Side-chain preferences of a minibinder against an L,D-transpeptidase domain

A tyrosine on a short helix marks the site considered here, with leucines beside it and arginines, a proline and a tryptophan in the flanking loops. The target is an L,D-TPase catalytic domain-containing protein from Pseudomonadota, possibly represented by just one domain, and the binder is a helical minibinder of 64 residues. None of the binders has been made or assayed, so all structures and outcomes are computed predictions.

Target sequence: MLLALASFGASAATPPAIEGTVDRILIEKAARRMTLYTGDRRVRTYVISLGGGGLAAKARRGDRRTPEGDYRITGRNPNSRFHLSLRIGYPTPAQVAAARAKGIDPGGDIMIHGLPNGRGALAALYQGRDWTDGCIAVTDPEIEEVWKLVRDGARVRITP

Starting binder sequence: DIEFKTPEEVVAAIAFLAREGERQSKAAVRRYLRGIRRYLDANAGRGVDPLELPYAVLEERLLN

Backbone model:
């Protein structure tokens, strides 16, 4: 049963969230914002870091850009070099085909993850700055929460 | 000048500057940052690259 919040009309605190119930993730690149949803209900919002190669969508391996489009969470790594990682299904088969037609390696290994191992104490120096090679980063406590809340196969939409 | 010998010492120095750097003289801040810079340069590509952003943030915040 979801925790009941006060019914007296005050602004709600962070709503209660049940592990494994987030089915949709929205990443808004210009806003540096990631929002977790259960259906249409907003459950959590985070400030995120993106790839350091600028805000254009990822086009090739090594451009350090974060991709745009619609994906799914396709895997997890509890032994990540970045604390914990959830894999995003970039590139899609369509993206692979388009890149092949141009003779381009589209890259891969795009994750939502925490900070580099041993760097958790430096969270304030990473947060809100684009430092990754194209992945989406949050803090270590935040990726622990995302890990618990997000359902396997959750949809991910990454927009400009 | 300050010489760092391990990545743990550099992380601790960066954390110290993040907490206390605005209370230090600019000369002290520069001494720490030179030591950190020297360590990062000497160890480039050996697991210290994620410290480049924290270094740049501190340099900008404390010396600009």
């Amino acid at each position: 049963m979801l925790l009941a919040l006060a019914s007296f009309g005050a602004s709600a605190a962070t709503p209660p969230a049940i592990e494994g119930t987030v089915d949709r993730i929205l990443i808004e690149k210009a806003a540096r914002r990631m929002t977790l949803y259960t259906g249409d209900r907003r459950v959590r919002t985070y400030v995120i870091s993106l790839g350091g190669g600028g805000l254009a969508a990822k086009a090739r391996r090594g451009d350090r850009r974060t991709p745009e489009g619609d994906y799914r969470i396709t895997g997890r790594n509890p032994n990540s070099r970045f604390h914990l990682s959830l894999r995003i299904g970039y590139p899609t088969p369509a993206q692979v085909a388009a890149a092949r037609a141009k003779g381009i390696d589209p890259g891969g290994d795009i994750m939502i993850h925490g900070l580099p191992n041993g760097r958790g104490a430096l969270a304030a120096l990473y947060q809100g700055r684009d430092w990754t090679d194209g992945c989406i980063a949050v803090t270590d406590p935040e990726i622990e929460e995302v890990w618990k809340l997000v359902r396997d196969g959750a949809r991910v939409r990454i927009t400009p | 000048d300050i010489e760092f010998k391990t990545p743990e010492e550099v992380v601790a120095a960066i954390a110290f500057l993040a907490r206390e750097g605005e209370r230090q003289s600019k000369a002290a801040v520069r001494r720490y940052l030179r030591g950190i810079r020297r360590y990062l340069d000497a160890n480039a590509g050996r697991g210290v690259d994620p410290l480049e952003l924290p270094y740049a943030v501190l340099e900008e915040r404390l010396l600009n």

In the starting model, the binder's first helix places Val11 against the target's Arg119 and Leu122, Ile14 against Leu122, and Ala18 against Leu125. The backbone of Gly47, in a binder loop, hydrogen-bonds to Arg119, and the third helix supplies Pro50, Leu51, Leu53, Pro54, Val57 and Leu58. Throughout, residues numbered up to 64 are the binder's, and higher numbers are the target's, unless stated otherwise. Each mutant is built from and compared with the running best, initially the starting design.

The first mutant, L53I/P54S, alters neighbours in the third helix. Leu53 lies against the target's Tyr126, Arg129 and Trp131, and Pro54 against Leu122, Leu125 and Tyr126. It ranks far lower, and no reliable binding arrangement emerges. Serine in place of a proline ring plausibly leaves the leucines poorly covered, although this pair alone cannot assign the blame.

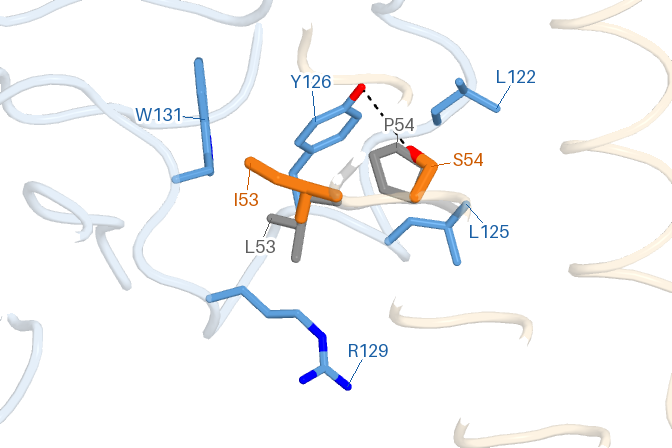
L53I/P54S near the target's Leu122, Leu125, Tyr126, Arg129 and Trp131, with old side chains in gray, new ones in orange and target residues in blue. In every panel, a dashed line is a polar contact in that particular model; only those that persist from model to model count as bonds in the text.

A18S/E60K changes Ala18, which touches the target's Leu125, and Glu60, a third-helix residue with no lasting target contact. The pair ranks higher and becomes the running best. Ser18 still meets Leu125, Lys60 stays clear of the target, and the hydrogen bond from Gly47 to Arg119 disappears. These contacts do not explain the gain, and neither replacement can be credited separately.

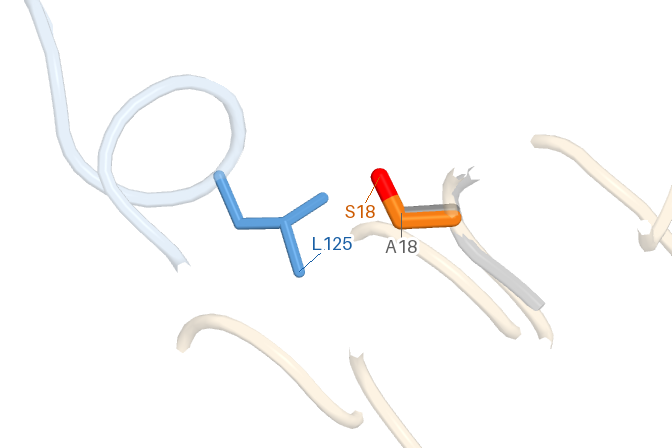
Position 18 in the A18S replacement, beside the target's Leu125.

In R61E, the residue replaced is a third-helix arginine that only grazes the target's Leu125. The ranking is essentially unchanged, so Arg61 stays. Glu61 forms a salt bridge with Arg129, and Pro50 gains contact with Trp131. A charge pair at the rim of an interface may repay little more than the cost of displacing water.

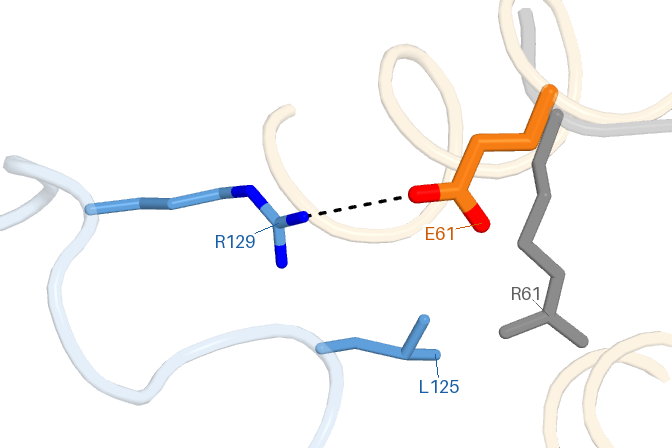
R61E with the target's Leu125 and Arg129.

L51Q puts an amide in place of the third-helix leucine resting on the target's Arg119. This mutant ranks far lower. Its placement on the target is uncertain, so no new contacts can be described. An arginine has a hydrocarbon stem as well as a charged tip, and leucine probably offers it a nonpolar surface that glutamine cannot.

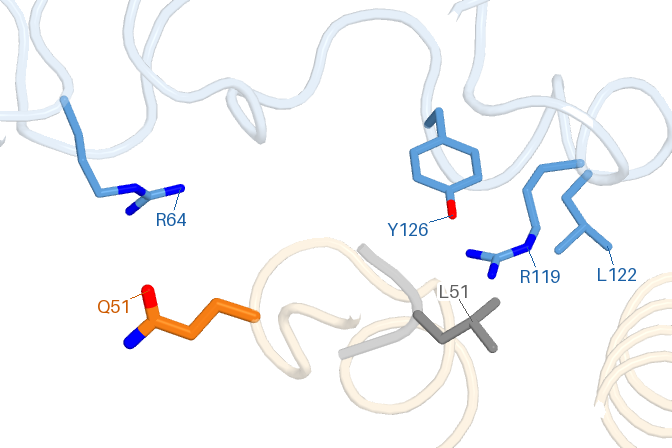
L51Q laid onto the earlier design's pose, with target residues Arg64, Arg119, Leu122 and Tyr126.

S18I enlarges the first-helix serine that touches the target's Leu125. The result ranks lower, and the model settles on no dependable complex. Isoleucine might seem a natural partner for leucine, but the space here may be too tight for a branched side chain.

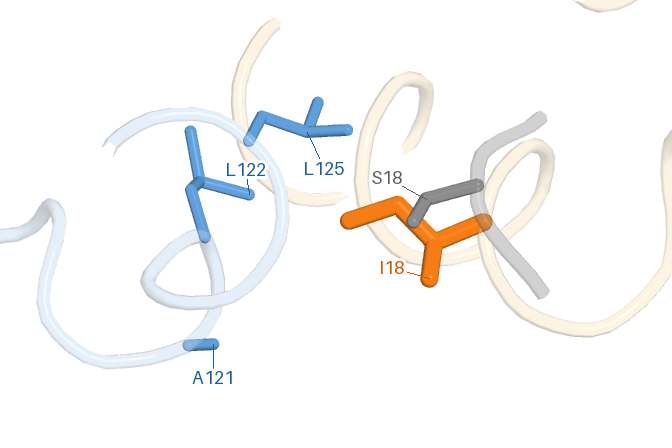
S18I near the target's Ala121, Leu122 and Leu125.

L53I, now made alone, rearranges the side chain lying against the target's Tyr126, Arg129 and Trp131. It ranks about level with the running best, which keeps its leucine. Ile53 holds Arg129 and Trp131 but loses Tyr126, so a similar hydrophobic residue seems adequate. Although the background differs a little, this points to P54S as the likelier cause of the first mutant's fall.

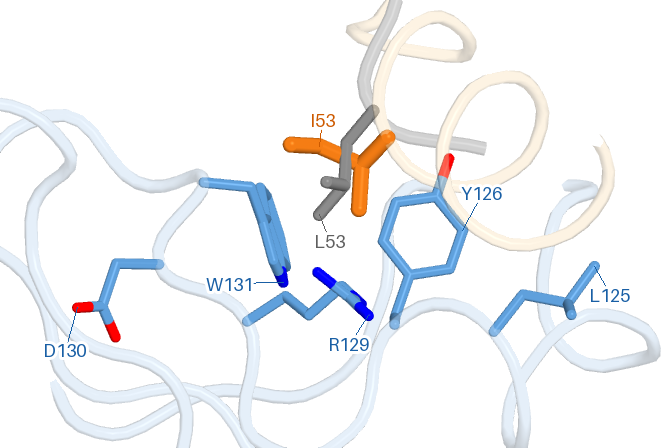
L53I among the target's Leu125, Tyr126, Arg129, Asp130 and Trp131.

With L53Q, the same leucine facing Tyr126, Arg129 and Trp131 gives way to a polar residue of similar size. The mutant falls far lower in the ranking and lacks a credible docked position. Set beside isoleucine, glutamine suggests that this aromatic patch needs a nonpolar partner, presumably because an amide would shed water there without adequate compensation.

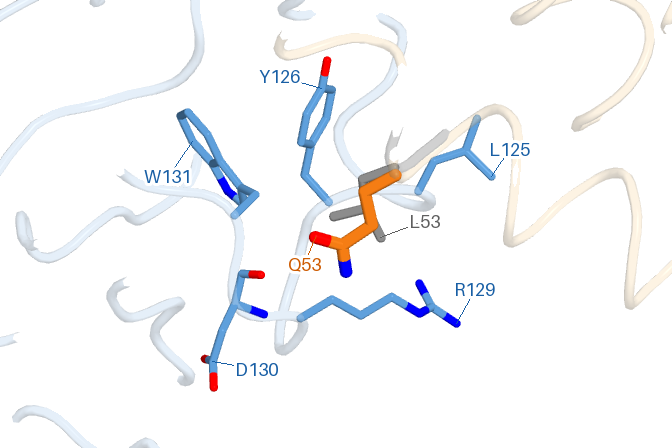
L53Q laid onto the earlier design's pose, with the target's Leu125, Tyr126, Arg129, Asp130 and Trp131.

A15S/L53I combines the isoleucine replacement at that patch with a change to Ala15, a first-helix residue that just brushes the target's Leu122. Together they rank lower. Ser15 remains in marginal contact, while Ile53 touches Tyr126 and Trp131 but not Arg129. Since L53I alone is neutral on this background, suspicion falls on A15S or on the combination. Serine favors a helix less than alanine does, and its hydroxyl may be ill suited beside a leucine.

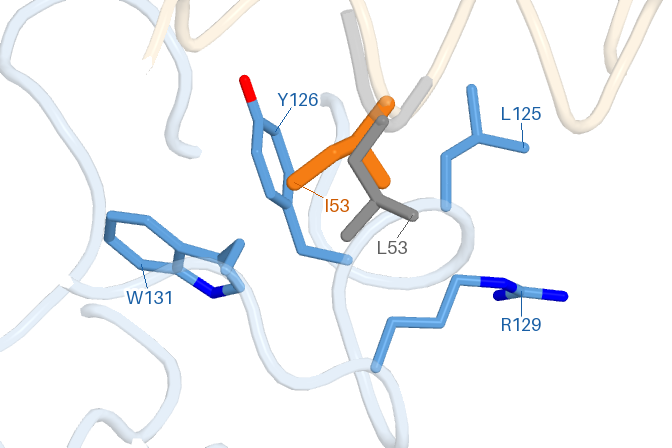
The L53I replacement of this double mutant, with the target's Leu125, Tyr126, Arg129 and Trp131.

P50D acts near the start of the third helix, where Pro50 rests on the target's Pro116 and hydrogen-bonds through its backbone to Tyr126. It ranks far higher and takes over as the running best. Asp50 keeps the Pro116 contact and a hydrogen bond to Tyr126, and adds a salt bridge with Arg119. The bond from Gly47 to Arg119 also returns. The carboxylate probably helps hold that arginine where several binder residues can engage it, which would distinguish this charge pair from the peripheral one made by Glu61.

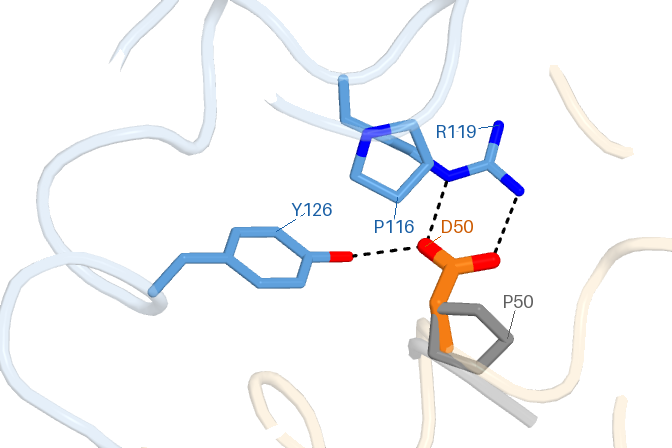
P50D with the target's Pro116, Arg119 and Tyr126.

V48Y introduces an aromatic ring at a loop position whose valine scarcely reaches the target's Arg119. The ranking hardly moves, and valine is retained. Tyr48 is no more engaged than its predecessor, and Val11 loses its contact with Arg119. The extra bulk apparently finds no useful surface.

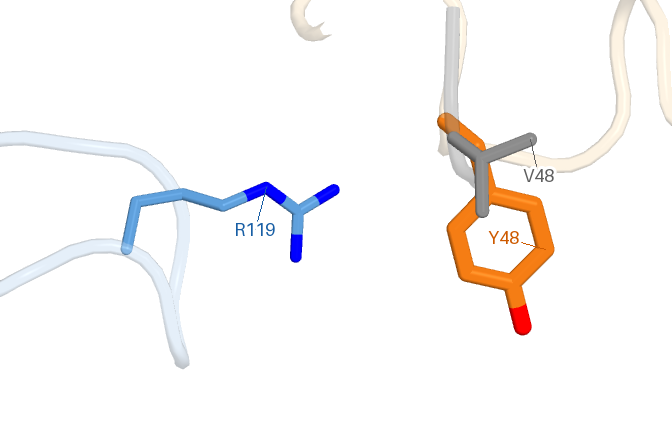
V48Y beside the target's Arg119.

L53F brings an aromatic ring to the leucine's position against the target's Tyr126, Arg129 and Trp131. Ranking higher, this mutant becomes the running best. Phe53 has the same partners, so the gain probably reflects a better fit. A broad, flat ring can nestle against tyrosine and tryptophan and may also interact favorably with arginine's charged group.

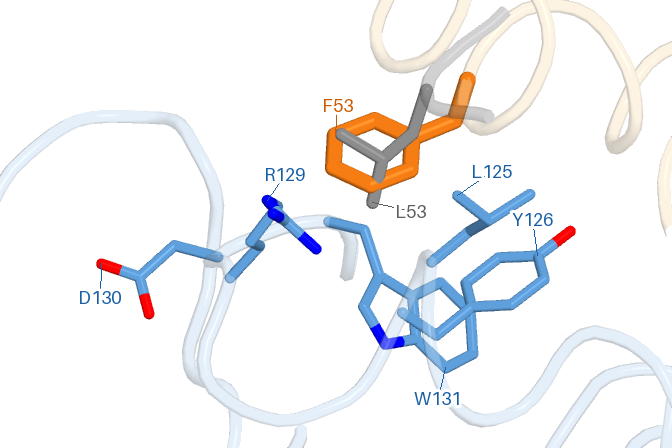
L53F among the target's Leu125, Tyr126, Arg129, Asp130 and Trp131.

F53M exchanges that ring, with its contacts to Tyr126, Arg129 and Trp131, for a flexible sulfur-containing chain. It ranks lower, and phenylalanine stays. Met53 reaches Leu125 in addition to the existing partners, yet touching more residues brings no advantage. Methionine lacks the flat face and has more freedom to lose on binding, either of which could explain the result.

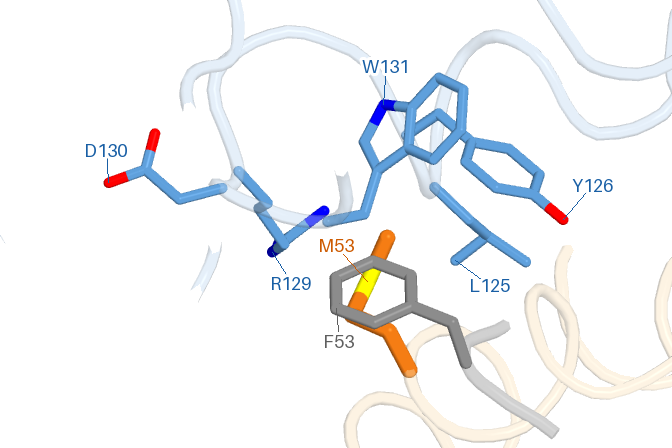
F53M with the target's Leu125, Tyr126, Arg129, Asp130 and Trp131.

A15L/S18N enlarges two first-helix residues: Ala15, now lightly touching the target's Ala121 and Leu122, and Ser18, against Leu125. The double mutant ranks far lower. Leu15 presses on Ala121 and Leu122 and Asn18 keeps Leu125, but Val11 loses Arg119. The added volume may shift the helix from its preferred seat, though the two replacements cannot be told apart.

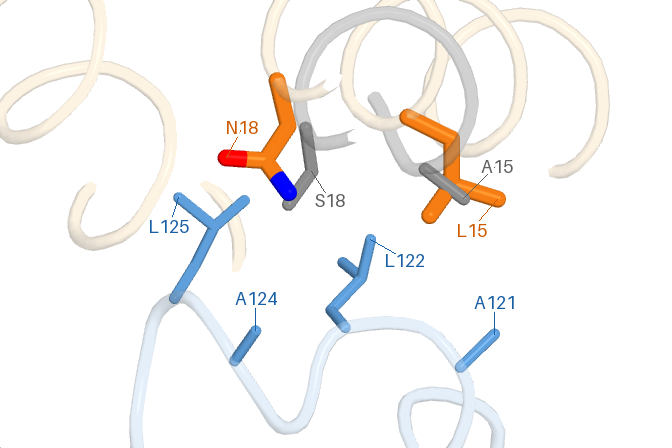
A15L/S18N near the target's Ala121, Leu122, Ala124 and Leu125.

E22N removes a negative charge from a first-helix position that has no persistent contact with the target. The mutant ranks much the same and is not carried forward. Asn22 is equally detached, consistent with a position that contributes little to predicted binding.

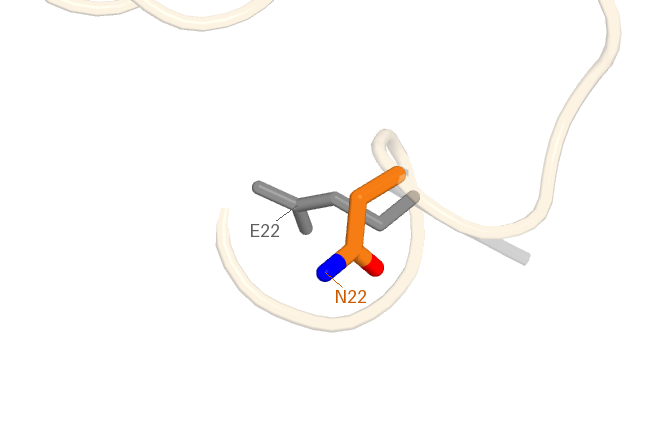
E22N, with no target residue close enough to be drawn.

S18V places a compact hydrophobic side chain where serine meets the target's Leu125. Here the ranking is lower, and serine remains. Val18 keeps that contact, and Val57 gains one with Leu125, so lost contacts are not the explanation. Like isoleucine, valine branches close to the backbone, which may crowd a position better suited to a small residue.

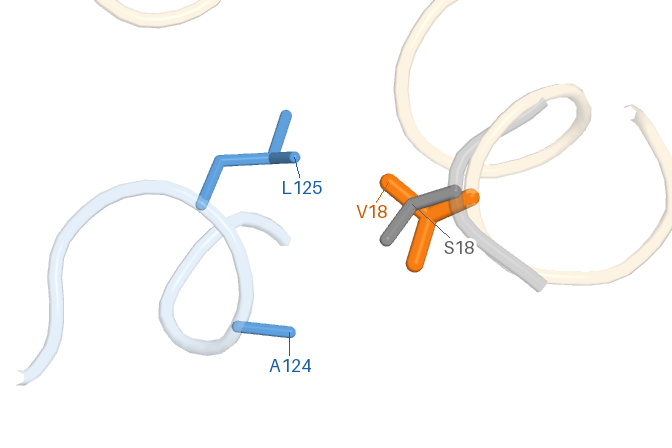
S18V beside the target's Ala124 and Leu125.

L51H sets an imidazole ring in place of the leucine lying on the target's Arg119. It ranks far lower, with no trustworthy model of the complex. Histidine and glutamine differ in shape but are both more polar than leucine, supporting the inference that this position needs a nonpolar surface against the arginine.

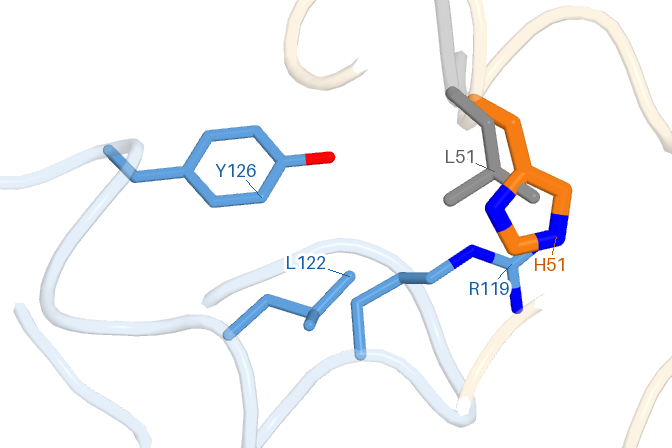
L51H with the target's Arg119, Leu122 and Tyr126.

The best design overall carries A18S/P50D/L53F/E60K. It ranks far higher than the starting design, and its interface is predicted with confidence.

Final binder sequence: DIEFKTPEEVVAAIAFLSREGERQSKAAVRRYLRGIRRYLDANAGRGVDDLEFPYAVLEKRLLN

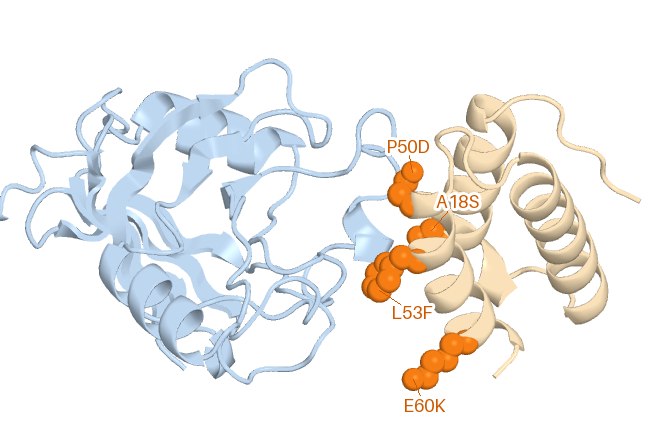
The whole final complex, with the target in pale blue, the binder in pale orange and side chains that differ from the start as orange spheres.

For this target, the predictions favor a binder that meets Arg119 with both charge and hydrophobic surface: aspartate at position 50 for the salt bridge, leucine at 51 alongside, and support from Val11 and the Gly47 backbone. At position 53, facing Tyr126, Arg129 and Trp131, phenylalanine does best among the residues tried. The target's Leu122 and Leu125 are covered by Val11, Ile14, Ser18, Pro54 and Leu58, while Val57 lies against Arg129. Pro54 appears worth preserving, although it is never changed alone, and Val11, Ile14, Val57 and Leu58 are never varied.

The predictions also favor small residues at positions 15 and 18, with alanine and serine respectively in the best design. They argue against glutamine or histidine at 51, glutamine at 53, and valine or isoleucine at 18. The replacements tried at the peripheral positions 22, 48 and 61 offer no predicted benefit, even when one creates a salt bridge.